Editing a nanobody against a Halomonas transcriptional regulator

The target is a helix-turn-helix transcriptional regulator from Halomonas.

Target sequence: MSPRLLTEKQAAEYTGYRPTTFRQSRWTGQLGGHPAPKSIKIGRAVRYDRAELDAWIERITKLGASK

Starting nanobody, numbered sequentially along the chain: QVQLVESGGGLVQAGGSLRLSCAASGRTDSIATVGWFRQAQGKEREFVATIEWSDGSAYYTNSVKGRFTISRDDATNTVYLQMNSLKPEDTAIYYCAALLKDDDDDDEGRAEFDYWGQGTQVTVSS

Backbone model:
């Protein structure tokens, strides 16, 4: 069963990145050369809404498919 | 518990170089990431560079790429920021910060850096 709110590790796996690469996107604002997906702060923890990750994937796939 | 002490700030002419140091002490085995942030007068604090404790991977904000290099000395638990080709817009208070590892194996991720140094002033004159 897939959670709606993903941990950093789960979000990295979902998008195909190493966790360290994914983590840095919160500070650089960039992931894979595109604006990074938005994160959610819950207490000390970070979470990623799967819908935001899906929207991010759609955005980068559209740009990459322009050939 | 981690303590961070910055040093190396100062006044330098545009085009010059400075090296900032961040000495980490205490429970340094709990660190996942060390970063440099800066805050210019009247502006929000912004990300400059990070280095991952586990593999040494470094990441930079776009405005400093090619000019700044972050590095780590494992023997002394000191992180450096080598700043070359400095510009007046690099003038700021530079802060060192540490992000701790998660306690569990699922790598949940921490939202905020846990420890901060006091900051060191860098002033670049034209």
């Amino acid at each position: 069963m897939s959670p709606r709110l993903l941990t950093e590790k789960q979000a990295a796996e979902y998008t195909g990145y190493r966790p360290t690469t994914f983590r840095q996107s919160r500070w650089t604002g960039q992931l894979g050369g595109h604006p990074a997906p938005k994160s959610i702060k819950i207490g000390r923890a970070v979470r990623y809404d799967r819908a935001e990750l899906d929207a991010w994937i759609e955005r980068i796939t559209k740009l990459g498919a322009s050939k | 518990q981690v303590q961070l002490v910055e040093s190396g700030g100062g006044l330098v002419q545009a085009g010059g170089s400075l090296r900032l140091s961040c000495a980490a002490s205490g429970r340094t085995d709990s660190i996942a990431t060390v970063g440099w942030f800066r805050q210019a007068q009247g502006k929000e604090r912004e990300f400059v560079a990070t280095i991952e404790w586990s593999d040494g991977s470094a990441y930079y904000t776009n405005s400093v790429k090619g000019r700044f290099t972050i590095s780590r000395d494992d023997a002394t638990n000191t992180v450096y920021l080598q700043m070359n080709s400095l510009k007046p817009e690099d003038t700021a208070i530079y802060y060192c910060a540490a992000l701790l590892k998660d306690d569990d194996d699922d790598d949940e991720g921490r939202a905020e850096f846990d420890y901060w140094g006091q900051g060191t002033q860098v002033t670049v004159s034209s």

Every structure and effect here is computed rather than measured, with effects drawn from comparing predicted interfaces.

What follows from D29->S/L99->S, in the nanobody's CDR1 and CDR3? The variant scores below the starting design, which remains the parent sequence. It cannot be placed reliably on the target. Binder L99 rests against target W27 in the parent, whereas D29 has no stable contact, so losing the leucine is the likelier cause.

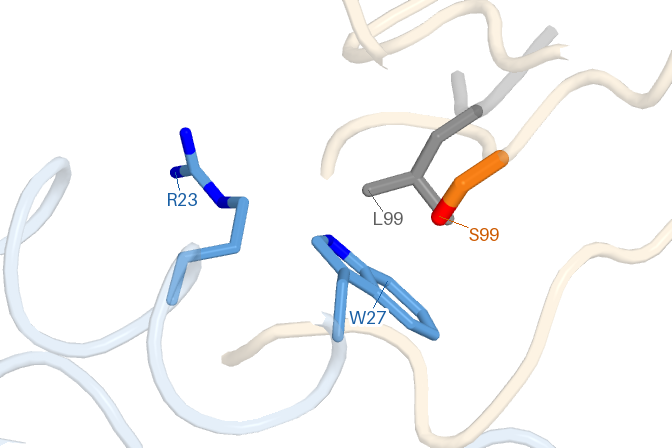
L99->S near target R23 and W27, with the old side chain gray, the new one orange and target residues blue. Only one of the repeated predictions is pictured each time, with dashes for its possible hydrogen bonds; the discussion ignores those that don't recur across predictions.

How does D55->R/D106->P/G109->M, spanning CDR2 and CDR3, fare? It is predicted to be neutral and is not kept. Binder R55 sits near the similarly charged target R23, P106 makes no lasting contact, and M109 trades a backbone hydrogen bond with target V46 for packing against R23. Gains and losses may cancel.

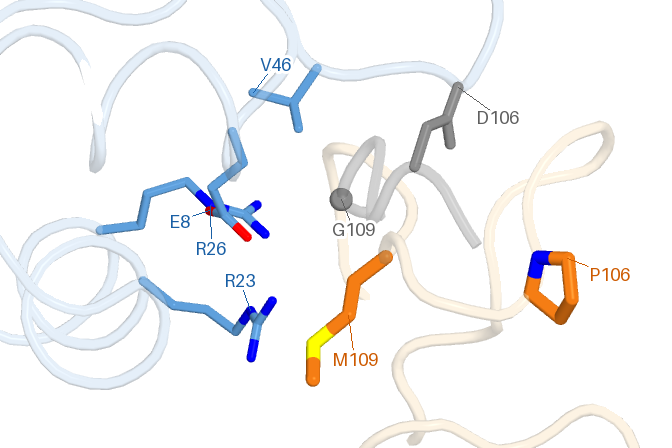
G109->M and D106->P, with target E8, R23, R26 and V46.

What does Y59->E do in CDR2? It scores far above the parent sequence and replaces it. The glutamate keeps tyrosine's contact with target Q24 and also reaches T28. Binder E52 now meets target Q24, and binder D55 hydrogen-bonds to target T20, suggesting that the slimmer, acidic residue lets CDR2 settle against this polar helix.

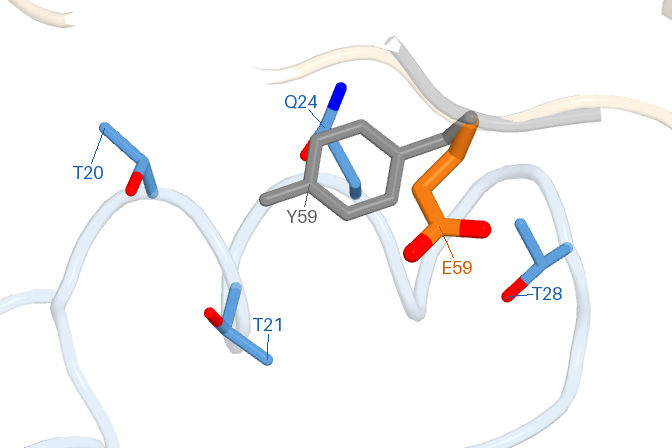
Y59->E, with target T20, T21, Q24 and T28.

Where does A32->L/D114->E, in CDR1 and CDR3, rank? It ranks better and becomes the parent sequence. Binder L32 lies against target R23, which alanine only grazes, and E114 forms a new salt bridge with target R44. Longer reach plausibly helps at both sites, though neither edit is tested alone.

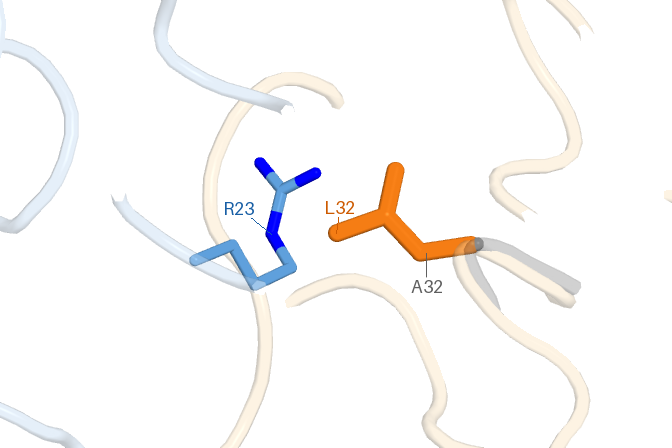
A32->L beside target R23.

What is the effect of E108->D/G109->M/E114->Q, all in CDR3? The predicted effect is strongly negative, so the parent sequence stands. Binder D108 pairs with target R47 but gives up hydrogen bonds to target T7 and the E8 and K9 backbone. Binder Q114 loses the bridge to target R44. New contacts from M109 to target E8 and V46 apparently cannot compensate.

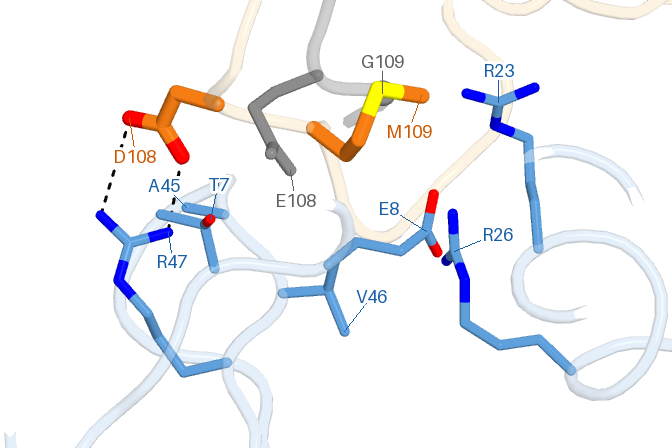
E108->D and G109->M, with target residues including T7, E8, V46 and R47.

How does T50->V/E108->M, in CDR2 and CDR3, compare? It scores far below the parent sequence. Binder V50 touches target W27 instead of hydrogen-bonding to Q24, while M108 stays against target T7 and K9 without glutamate's hydrogen bonds. Binder D55 also lets go of target T20. Nonpolar contact seems a poor substitute for these polar links.

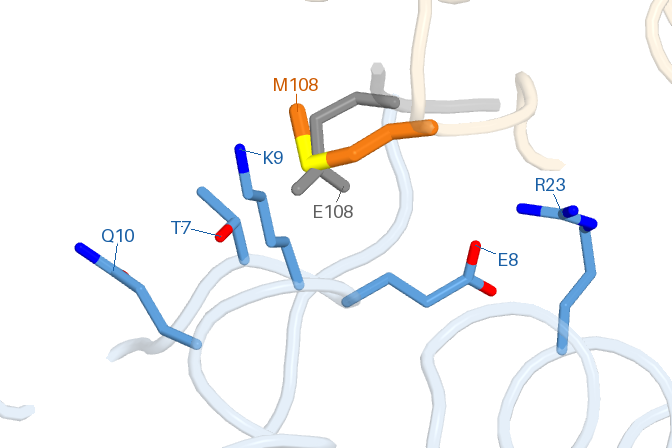
E108->M, with target T7, E8, K9, Q10 and R23.

What comes of D107->K/A111->Y in CDR3? The variant ranks about level and is set aside. Binder Y111 keeps alanine's contacts and adds target I40, but K107 loses the salt bridge to target K9 and the backbone hydrogen bond to R23. One edit may offset the other.

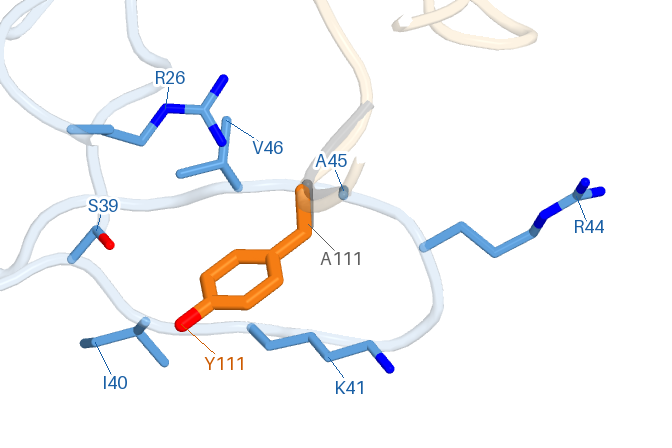
A111->Y, with target residues including R26, I40, K41 and V46.

And L99->E alone, in CDR3? It is predicted to be strongly deleterious, and no dependable binding arrangement emerges. In the parent sequence, leucine nestles against target R23 and W27. Glutamate might seem a match for arginine, but burying its charge beside the tryptophan ring probably costs too much.

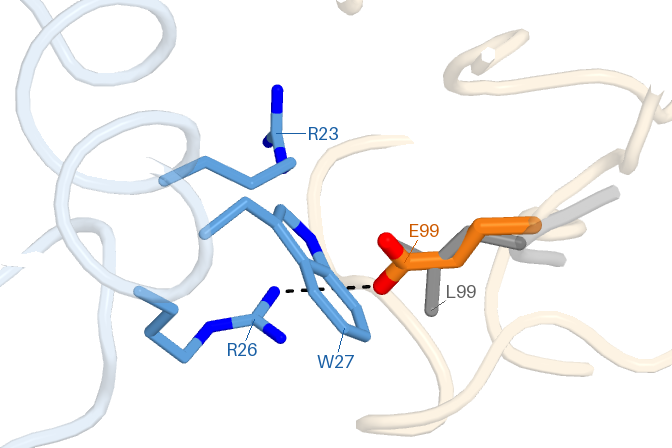
L99->E, with target R23, R26 and W27.

How does S54->M/E59->Y/L99->Q, across CDR2 and CDR3, perform? It ranks far worse. Binder M54 finds no steady partner, Y59 loses target T28 and a backbone hydrogen bond to Q24, and Q99 keeps target W27 but loses R23. Undoing the favorable edit at 59 likely contributes, and a polar residue at 99 may add to the cost.

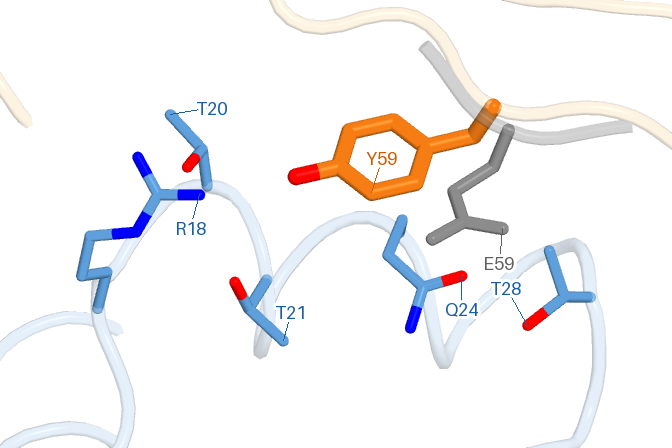
E59->Y, with target residues including T20, Q24 and T28.

What happens with V34->T/A111->Y, in CDR1 and CDR3? The predicted effect is positive, and both edits enter the parent sequence. Binder Y111 again adds target I40 to its contacts with K41 and V46, so the broad ring may suit this strand surface. Binder position 34 has no persistent contact before or after, though an indirect contribution remains possible.

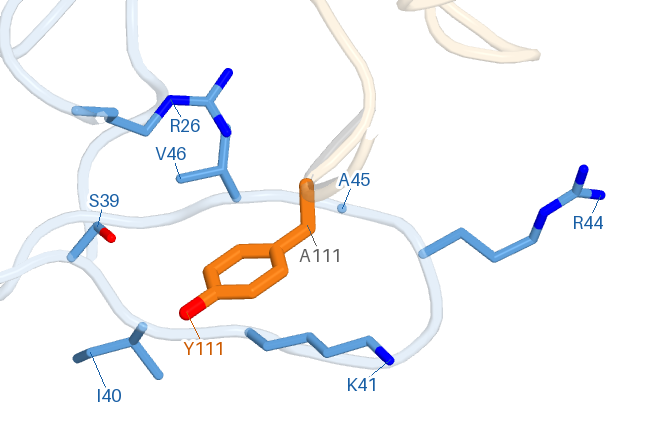
A111->Y, with target residues including I40, K41, R44 and V46.

How does the design respond to E108->Y/R110->W in CDR3? It scores below the parent sequence. Binder W110 removes a positive charge near target R44 and leans on R44 and A45. However, Y108 forfeits the hydrogen bonds to target T7, E8 and K9, which probably outweighs any gain.

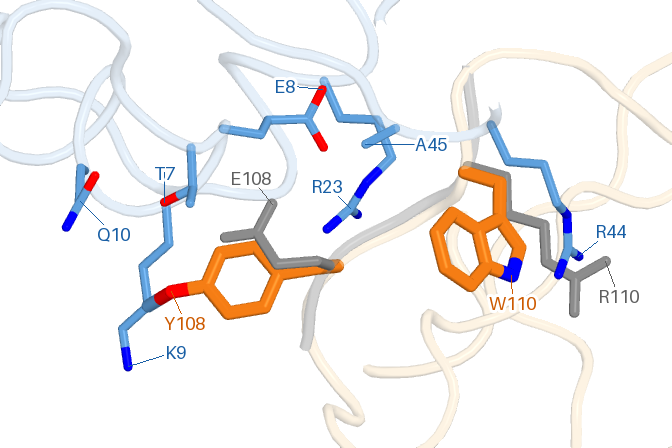
E108->Y and R110->W, with target residues including T7, E8, K9, R44 and A45.

What about D55->S/E108->Y, in CDR2 and CDR3? This variant ranks far worse. Binder Y108 again lacks glutamate's hydrogen bonds, and S55 loses both a salt bridge to target R18 and a hydrogen bond to T20. Other CDR2 contacts with target Q24 disappear too, suggesting that the whole loop loosens.

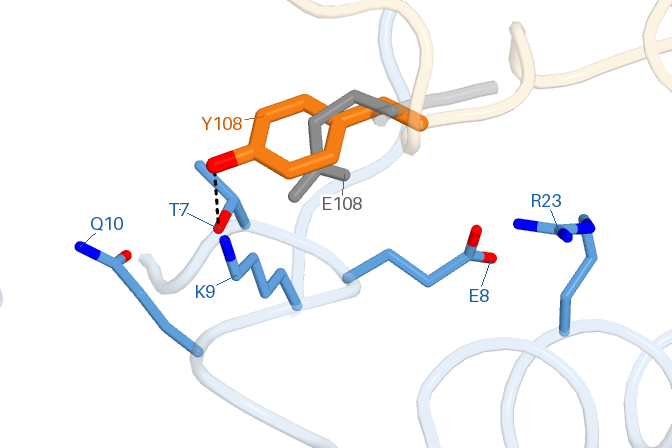
E108->Y, with target T7, E8, K9, Q10 and R23.

Where does T50->S/D107->S, in CDR2 and CDR3, land? It is predicted to be neutral, leaving the parent sequence unchanged. Binder S50 retains the hydrogen bond to target Q24 and adds one to W27, while S107 replaces the salt bridge to target K9 with a hydrogen bond. Both serines appear to preserve enough polar contact.

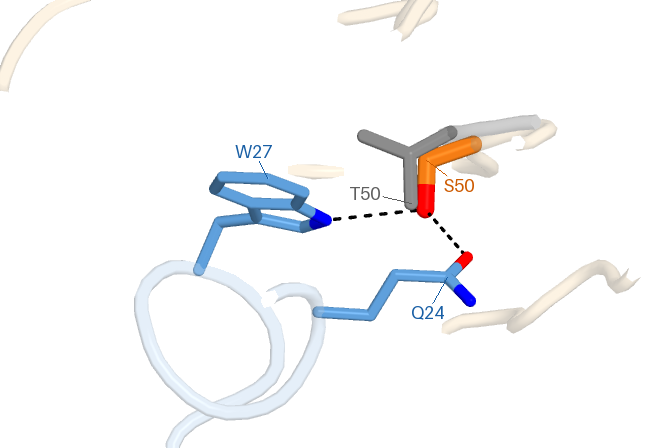
T50->S, with target Q24 and W27.

What does F113->S do in CDR3? Its predicted effect is strongly negative, and the nanobody's placement becomes uncertain. Phenylalanine sits against target W27 in the parent sequence. A small hydroxyl side chain cannot cover that ring, which suggests the aromatic contact anchors the interface.

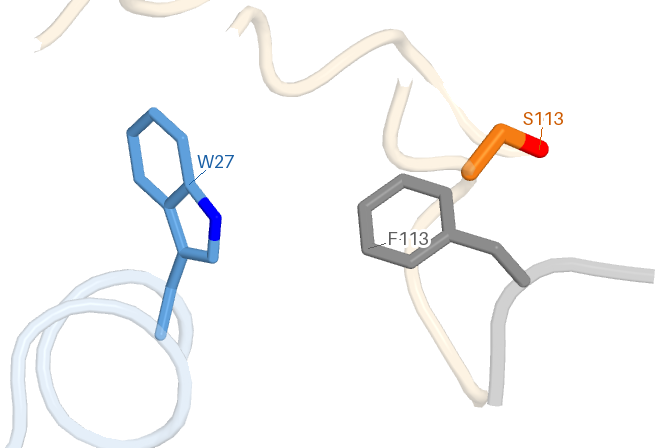
F113->S beside target W27.

How does D55->E/L99->P/Y111->L, in CDR2 and CDR3, score? It falls far below the parent sequence, with no trustworthy complex from which to read new contacts. The original residues engage target R18 and T20, R23 and W27, and the strands around I40, respectively. Proline at 99 is a plausible culprit, given that position's sensitivity, but the edits cannot be separated.

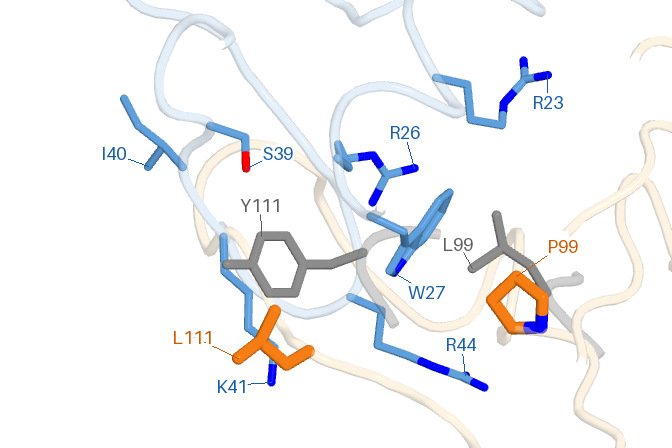
Y111->L and L99->P laid onto the earlier design's pose, with target residues including R23, W27, I40 and K41.

What results from L32->I/D107->E/R110->L, in CDR1 and CDR3? The variant is predicted to be beneficial and is kept. Binder I32 still contacts target R23, and E107 preserves the links to target K9 and R23. Binder L110 keeps its backbone hydrogen bond to target R26 and packs against R44, where arginine places a like charge. Relieving that repulsion may explain the gain, although no variant isolates it.

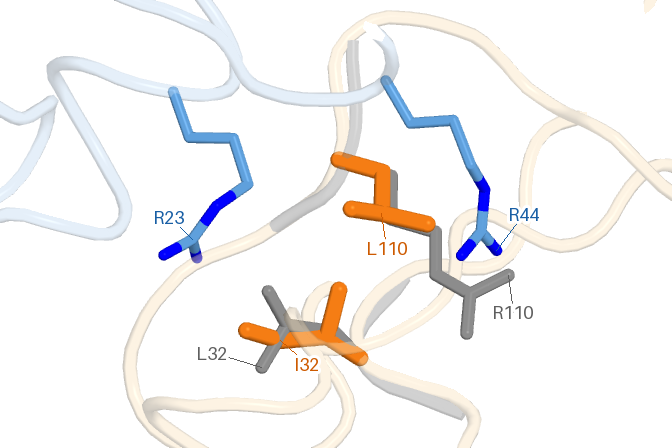
R110->L and L32->I, with target R23 and R44.

This variant is the best overall and ranks far better than the start, carrying A32->I/V34->T/Y59->E/D107->E/R110->L/A111->Y/D114->E.

Final sequence: QVQLVESGGGLVQAGGSLRLSCAASGRTDSIITTGWFRQAQGKEREFVATIEWSDGSAEYTNSVKGRFTISRDDATNTVYLQMNSLKPEDTAIYYCAALLKDDDDDEEGLYEFEYWGQGTQVTVSS

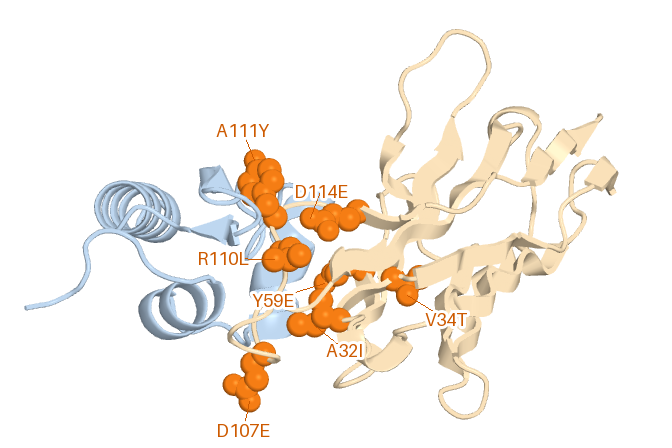
The final complex, with the target pale blue, the binder pale orange and side chains that differ from the start as orange spheres.

The predictions favor a hydrophobic center surrounded by acidic and polar side chains. Binder L99 and F113, alongside framework F47, cover target W27, while binder I32 rests on target R23. In CDR2, they favor E59 and a hydroxyl at 50 facing target Q24, with E52 and D55 pairing with target R23 and R18. In CDR3, they favor E108 for hydrogen bonds around target T7 to K9, an acid or serine at 107 for target K9, and E114 for target R44. Binder L110 and Y111 appear to suit the surface from target I40 to V46, though their support comes from combined edits.

The clearest things to avoid are a charge at binder 99 and a small polar residue at 113. Every variant replacing L99 or E108 ranks worse, as do those that strip CDR2 of its hydrogen bonds to target T20 and Q24.